# Side-chain replacements in a nanobody against a branched-chain amino acid aminotransferase

Target, a branched-chain amino acid aminotransferase sequence from Priestia: MLKENVMKMLEEKQTAQDSIELYKDEIAYINEKELIFGGSVKETDSYTRFFDAYIERVNKETEEMIAEETPSNFLDKPLSFLKENMEEFAYIESPLFEMIGVEGVTLELDDVFRYYNVLLGLKVQKKWHDVIKTYLSEQINGGKFELSFNGNDGLWDINFALDGVQGFHEGMSIGEAYKLIYTFLFNLVAQTEK

Starting nanobody (VHH): QVQLVESGGGLVQPGGRLRLSCAASGFDIEYKNMQWYRQSPGTERELVAAISHDGSDIDYGDSVKGRFTISRDNAKTTVYLEMNSLKPEDTATYYCSARLYEFTYWGRGTQVTVSS

Computed backbone of the complex, before any changes:
């Protein structure tokens, strides 16, 4: 559950001296759920929280890895890197995505409709179908998403156009895109609680 | 398990018409974009047509625009390709596909042959 995972993260990161740096939406969640822990938080907008991620570039057609990327270098690249390299996708695994039940995130330029496509598996029970569909429909301009439940894995297969998410702009870095994707998905998962 | 099965291919004369079907099983196509591709011997696979899950976005390869029409019937879990004004260069194996999180799924294809 998101609540337990957020509490675990807070407990693991707290120190007697330093505030835990969190995104605005995480702080709002902590306040709304009245979560109590033995430290303090402060807001950040930095994608350096992804610096411990695993990132690879993969060829779409051959499915062979092109390179494993160092986050501190790769996240600074413009999102348009993916437009200039349409034969590739970028794949990320991160403790942040893991905390919200997201196995990994693929980011690519869609070959057909030419928007920045976000592809992920979400570990949420099938009973939350209408909540997930409604969130995607309401929060993505133009309603450009795909949704399918894989009963074998217990995962939602979700694809959506990043271009339709509030906060998107063409000048974003890849790191800023992952931050936007994370906060978008964090808010989705927060709605799959009672 | 995800499965895509194409049908409706065959031999037709230039200027003729065919209608291809792609029956999907193992997933609900209601929220999935679907595509038709084709491949001739000695060439790379090329996009023929694509349709978004709600039908609001449709794209065609340049060589088939105005002659081919993609459509979907989500209640029957089926995608169609109506092919008109067929030319010898349309001869190919036609594949239905869907892009899921980890994989692109492909049908086994249906052969279309346009010759006099």
């Amino acid at each position: 559950m998101l609540k337990e995972n957020v509490m675990k993260m807070l407990e693991e990161k707290q120190t007697a001296q330093d505030s835990i740096e969190l995104y605005k939406d995480e702080i709002a969640y902590i306040n709304e759920k009245e979560l109590i822990f033995g430290g303090s938080v402060k807001e950040t907008d930095s994608y350096t929280r992804f610096f411990d991620a695993y990132i690879e570039r993969v060829n779409k057609e051959t499915e062979e890895m092109i390179a494993e990327e160092t986050p501190s270098n790769f996240l600074d690249k413009p999102l348009s890197f993916l437009k200039e390299n349409m034969e590739e996708f970028a794949y990320i695994e991160s403790p942040l995505f893991e905390m919200i039940g997201v196995e990994g995130v693929t980011l690519e330029l869609d070959d057909v409709f030419r928007y920045y496509n976000v592809l992920l598996g979400l570990k949420v029970q099938k009973k939350w179908h209408d909540v997930i569909k409604t969130y995607l429909s309401e929060q993505i301009n133009g309603g450009k998403f795909e949704l399918s439940f894989n009963g074998n894995d217990g995962l939602w297969d979700i694809n959506f156009a990043l271009d339709g998410v509030q906060g998107f702009h063409e000048g974003m870095s890849i790191g800023e895109a992952y931050k936007l994707i994370y906060t978008f998905l964090f808010n989705l998962v927060a709605q799959t609680e009672k | 398990q995800v499965q895509l099965v194409e049908s409706g291919g065959g031999l037709v004369q230039p200027g003729g018409r065919l209608r291809l079907s792609c029956a999907a099983s193992g997933f609900d196509i209601e929220y999935k974009n679907m595509q038709w591709y084709r491949q001739s011997p000695g060439t790379e696979r090329e996009l023929v047509a694509a349709i978004s899950h709600d039908g609001s976005d449709i794209d065609y390869g340049d060589s088939v625009k105005g002659r081919f029409t993609i459509s979907r019937d989500n209640a029957k879990t089926t995608v169609y390709l109506e092919m008109n004004s067929l030319k010898p260069e349309d001869t190919a194996t036609y594949y239905c596909s869907a892009r899921l999180y980890e994989f692109t799924y492909w049908g086994r294809g249906t052969q279309v042959t346009v010759s006099s």

The site centers on target strands bearing Glu108, Leu119 to Gly121, Phe145 to Ser148 and Asp157, bordered by helical Lys133 and the loop residues Val112 and Phe113. The binder's CDR1 lies along Glu146 and Leu147, CDR2 meets Phe113 and Lys144, and CDR3 reaches Glu108 and Leu119. Numbering is sequential along each chain and follows no antibody scheme.

Nothing here is measured in the laboratory: structures and binding outcomes alike are computed. Each mutant is made from, and compared with, the best design so far, called the template.

## Arg99Gly

With Arg99Gly introduced, the predicted affinity of the binder falls sharply. In the template, this CDR3 arginine forms a salt bridge with target Glu108, packs against Leu119 and makes a backbone hydrogen bond to Asn159. The mutant has no reliable modelled pose, probably because glycine removes both charge and packing while loosening the loop.

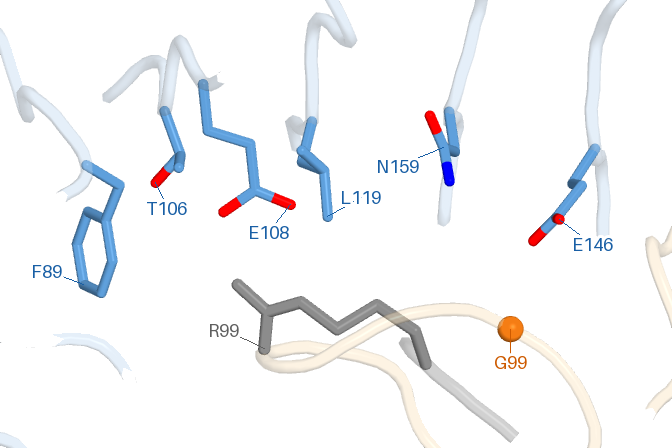
Arg99Gly near target Glu108, Leu119 and Asn159, with the old side chain gray, the new one orange and target residues blue. These views use one predicted model apiece and draw its polar contacts as dashes; the text counts only contacts that most of the models share.

## Lys32Arg/Ile58Val

Introducing Lys32Arg/Ile58Val greatly lowers predicted affinity. Lys32 in CDR1 pairs with target Glu146 and rests against Ser148, whereas Ile58 in CDR2 only grazes Phe113. The mutant cannot be placed with confidence. Arginine keeps the charge, so its shape may be at fault, but the two replacements cannot be separated.

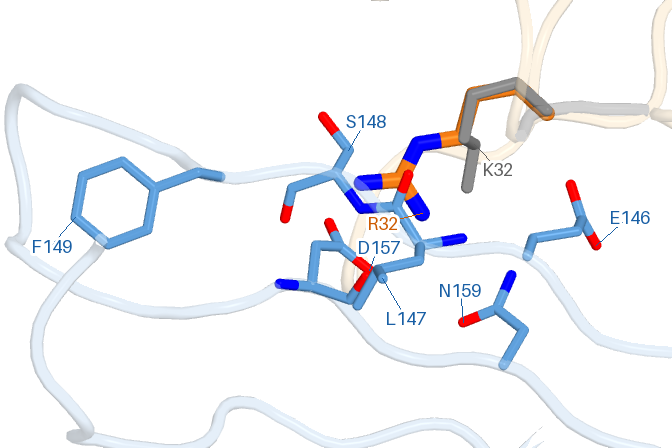
Lys32Arg, laid onto the earlier design's pose, near target Glu146, Ser148 and Asp157.

## Ile51Leu/Glu102Asp

The predicted effect of Ile51Leu/Glu102Asp is neutral. CDR2 position 51 brushes target Phe113 with either side chain. In CDR3, Glu102 has no persistent contact, while Asp102 approaches the like charge of target Asp157. Binder Lys32 gains a salt bridge to Asp157, Ser52 packs against Phe113 and Ser56 hydrogen-bonds to Lys144, but Tyr101 loses its bond to the Gly104 backbone. Gains and losses may cancel, and the template is unchanged.

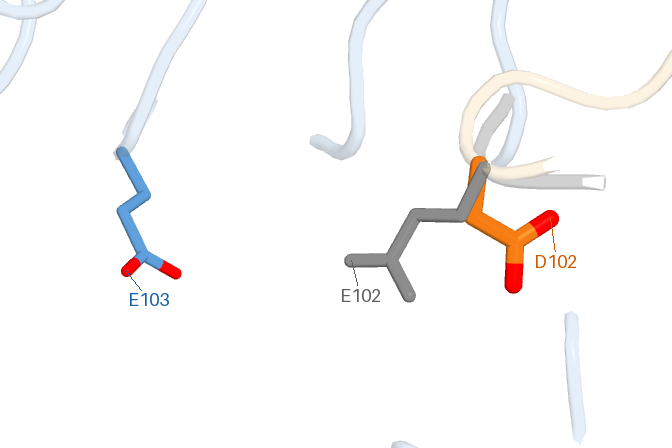
Glu102Asp beside target Glu103.

## Ser52Met/Leu100Val/Tyr101Ile

The binder bearing Ser52Met/Leu100Val/Tyr101Ile is predicted to hold the target less well than the template. Ser52 in CDR2 and Leu100 in CDR3 make only marginal contacts, but Tyr101 covers target Leu119 to Gly121 and Asp157 and hydrogen-bonds to the Gly104 backbone. No dependable pose emerges. The shorter, nonpolar isoleucine is a plausible cause, although it is not tested alone.

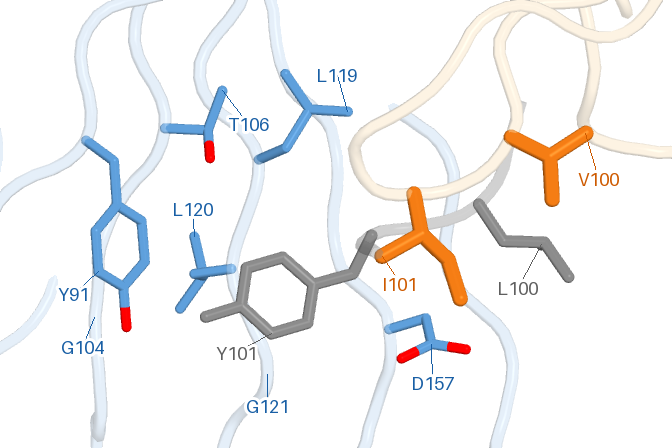
Tyr101Ile and Leu100Val near target Gly104, Leu119, Leu120 and Asp157.

## Leu100Glu

With Leu100Glu introduced, predicted affinity rises. Leucine scarcely reaches target Leu119 and Asp157, whereas glutamate hydrogen-bonds to Ser148 and packs against Asp157. These contacts apparently outweigh the proximity of like charges and the loss of packing between binder Ala50 and target Phe113. This mutant becomes the template.

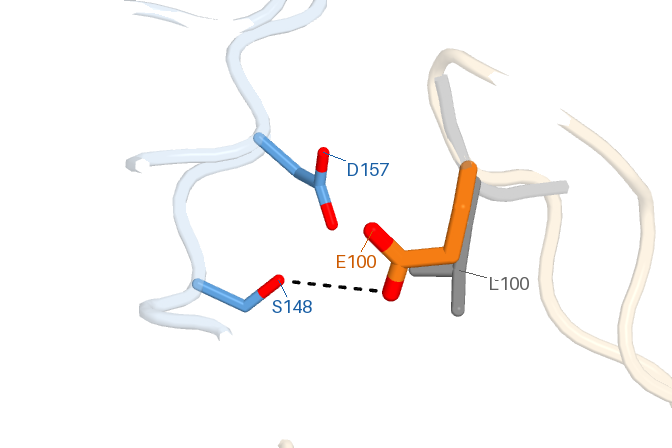
Leu100Glu beside target Ser148 and Asp157.

## Lys32Gln/Tyr101Arg/Glu102Val

Introducing Lys32Gln/Tyr101Arg/Glu102Val lowers predicted affinity severely. The replacements remove the lysine paired with target Glu146, the ring lying against Tyr91 and Leu119 to Gly121, and an acid close to Asp153. Relieving that repulsion ought to help, yet the mutant has no convincing pose, and the loss cannot be assigned from this combination alone.

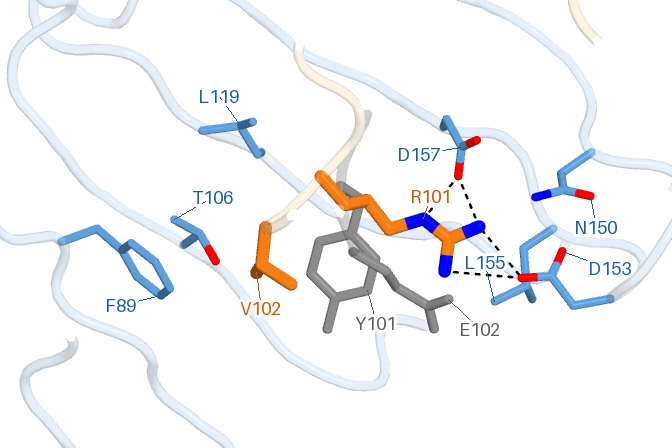
Tyr101Arg and Glu102Val near target Phe89, Thr106, Leu119 and Asp157.

## Lys32Gln

The predicted effect of Lys32Gln alone is strongly unfavorable. Glutamine is polar but uncharged, so it cannot maintain the salt bridge to target Glu146, and the pose is again uncertain. This template, with Glu100 and Glu102 facing target acids, seems to depend on the lysine. This replacement could also account for the preceding result.

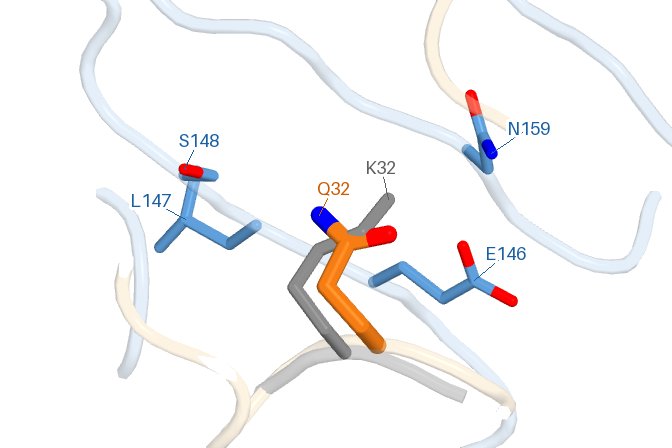
Lys32Gln near target Glu146, Leu147 and Ser148.

## Lys32Gln/His53Arg

The binder bearing Lys32Gln/His53Arg is expected to bind far more weakly than the template. His53 in CDR2 hydrogen-bonds to the backbone of target Gly143 and Phe145. Arginine can also donate hydrogen bonds, but no trustworthy pose is found, so here it does not make up for the missing lysine. The Leu100Glu design remains the template.

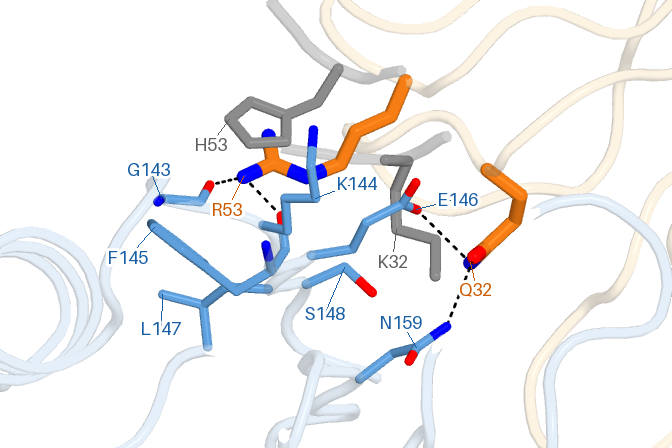
His53Arg and Lys32Gln near target Gly143, Phe145 and Glu146.

## Glu100Tyr

With Glu100Tyr introduced, predicted affinity drops steeply. The glutamate that engages target Ser148 and Asp157 gives way to a rigid ring, and the binder no longer settles into a clear pose. Since leucine is accommodated without the Ser148 hydrogen bond, bulk is a likelier explanation than loss of that bond alone.

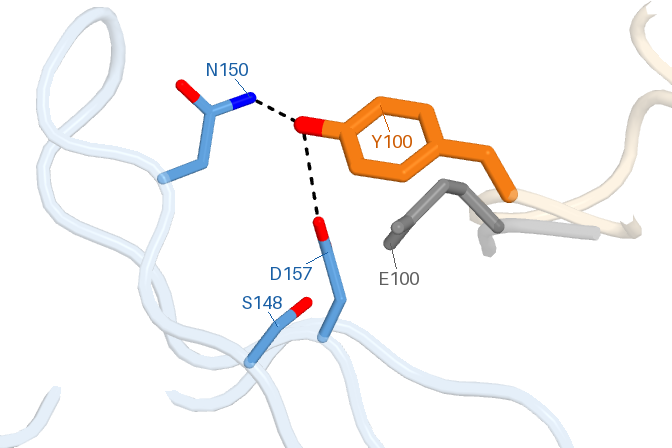
Glu100Tyr near target Ser148, Asn150 and Asp157.

## Glu100Ile/Tyr101Arg/Glu102Val

Introducing Glu100Ile/Tyr101Arg/Glu102Val raises predicted affinity. Ile100 gives up the hydrogen bond to target Ser148 but still packs against Asp157, now without repulsion. Arg101 loses the tyrosine's contacts with Tyr91, Gly104 and Leu119, retains Leu120 and Gly121, and forms a salt bridge with Asp157. Val102 exchanges an unfavorable approach to Asp153 for packing against Phe89 and Thr106.

Binder Arg99 meanwhile leaves target Leu119 and nears the like charge of Lys60. On balance, a CDR3 with fewer acids appears to suit this acidic surface, though no single replacement can be credited. All three are carried forward.

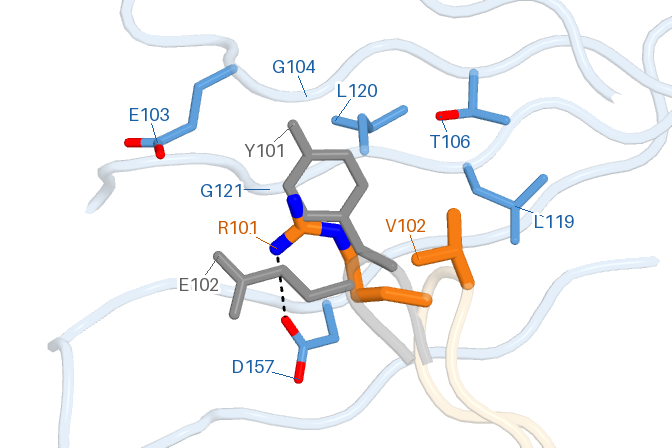
Tyr101Arg and Glu102Val near target Thr106, Leu120, Gly121 and Asp157.

## Tyr31Phe/Ile58Phe/Arg101Phe

The predicted effect of Tyr31Phe/Ile58Phe/Arg101Phe is highly unfavorable. In CDR1, Tyr31 packs against target Lys133, Phe145 and Leu147 and shares a main-chain hydrogen bond with Leu147; Phe31 contacts only Glu146. Phe101 packs against Leu119, Leu120 and Asp157 but cannot form the salt bridge, and binder Ile100 also loses Asp157. Position 58 stays peripheral. Disruption of both CDR1 and CDR3 probably outweighs a new hydrogen bond from binder Asn33 to target Tyr115.

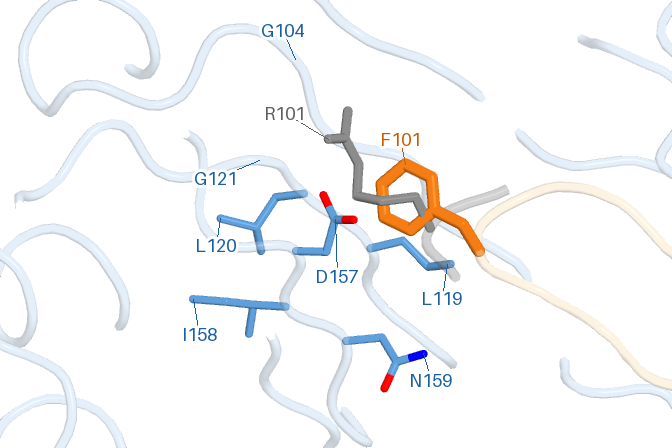
Arg101Phe near target Leu119, Leu120 and Asp157.

## Lys32Gln/His53Arg on the Ile100/Arg101/Val102 template

The binder bearing Lys32Gln/His53Arg is now predicted to bind better than the template, which it replaces. Gln32 still packs against target Glu146 without the salt bridge, and Arg53 preserves the histidine's backbone hydrogen bonds and its packing against Phe145. Binder Tyr31 shifts from target Phe145 to His129, Arg101 gains a backbone hydrogen bond to Asn159, and Arg99 is no longer close to Lys60.

The same pair is strongly unfavorable on the earlier template, which differs only at positions 100 to 102. The altered CDR3 may anchor the binder well enough to make the lysine dispensable.

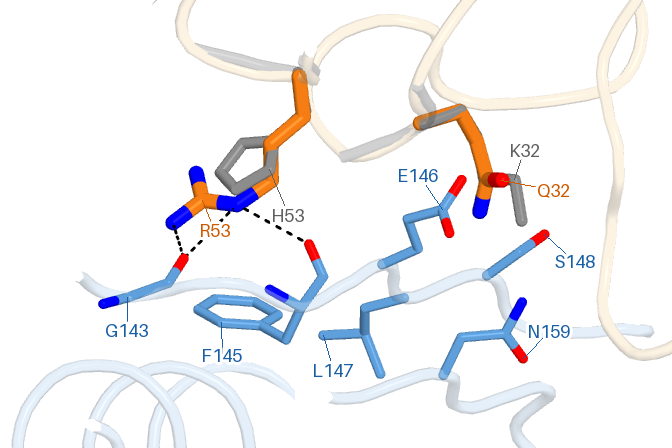
His53Arg and Lys32Gln near target Gly143, Phe145, Glu146 and Asn159.

## Ile29Phe/Asp59Glu

With Ile29Phe/Asp59Glu introduced, predicted affinity rises. In CDR2, Asp59 only skims target Val112 and Phe113, while the longer glutamate packs against Phe113. Binder Asn33 also gains contact with this ring, and Ser52 loses it. CDR1 position 29 has no steady target contact before or after, yet neighboring Asp28 now meets target Ser148 and hydrogen-bonds to the Phe149 backbone. Phe29 may therefore act by reshaping the loop. Both replacements are kept, their separate contributions unresolved.

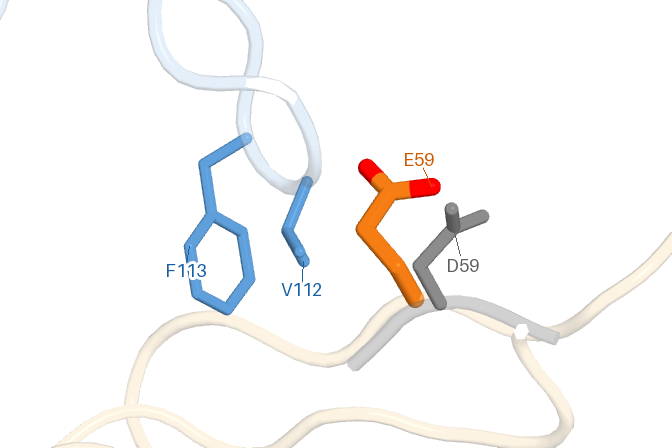
Asp59Glu beside target Val112 and Phe113.

## Phe27Tyr/Arg99Tyr

Introducing Phe27Tyr/Arg99Tyr lowers predicted affinity, and neither replacement is kept. CDR1 position 27 makes only slight contact with target Ser148 in either form. Tyr99 trades the salt bridge with Glu108 for a hydrogen bond and packing against Glu108 and Leu119. Together with Arg99Gly, this suggests that the charge matters, although Phe27Tyr may contribute.

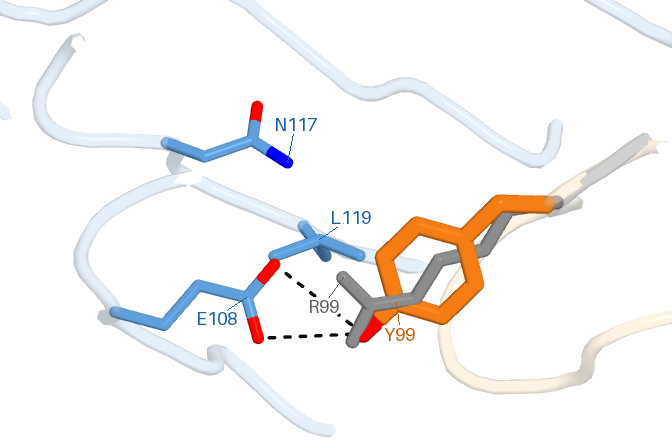
Arg99Tyr near target Glu108, Asn117 and Leu119.

## Tyr31Trp

The predicted effect of Tyr31Trp is unfavorable, so the template stands. Tryptophan keeps the packing against target Lys133 and Leu147 and the main-chain hydrogen bond, while exchanging His129 for Phe145. Such similar contacts do not readily explain the decline; the larger ring may simply fit less well.

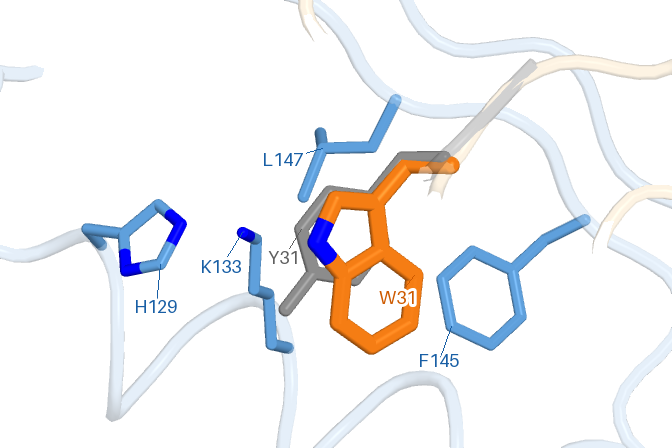
Tyr31Trp among target His129, Lys133, Phe145 and Leu147.

## The final design and what the target favors

The best design carries Ile29Phe/Lys32Gln/His53Arg/Asp59Glu/Leu100Ile/Tyr101Arg/Glu102Val relative to the start. It is predicted to bind far better, with a confidently modelled interface.

Final sequence: QVQLVESGGGLVQPGGRLRLSCAASGFDFEYQNMQWYRQSPGTERELVAAISRDGSDIEYGDSVKGRFTISRDNAKTTVYLEMNSLKPEDTATYYCSARIRVFTYWGRGTQVTVSS

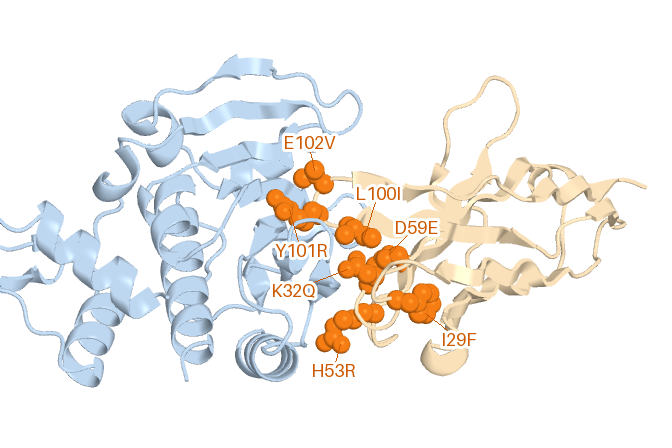
The final complex, with the target pale blue, the binder pale orange and side chains that differ from the start as orange spheres.

The predictions favor a CDR3 that complements the target's acids, with Arg99 facing Glu108 and Arg101 facing Asp157. Beside them, they favor a medium-sized residue at 100 and, as part of that combination, a small hydrophobic residue at 102 against target Phe89 and Thr106.

In CDR1, they favor Tyr31 between target Lys133 and Leu147, with Asp28 and Asn33 hydrogen-bonding along the same stretch of target chain. In CDR2, they favor a hydrogen-bond donor at 53 for the Gly143 and Phe145 backbone, an acid at 57 for Lys144, and packing by Ala50, Asp57 and Glu59 around Phe113. Framework Leu47 covers target Val112.

The predictions argue against removing the charge at 99, placing a large ring at 100 or enlarging Tyr31. They also disfavor giving up Lys32 while CDR3 remains acidic: glutamine there is favored only alongside Arg53 and the Ile100/Arg101/Val102 loop.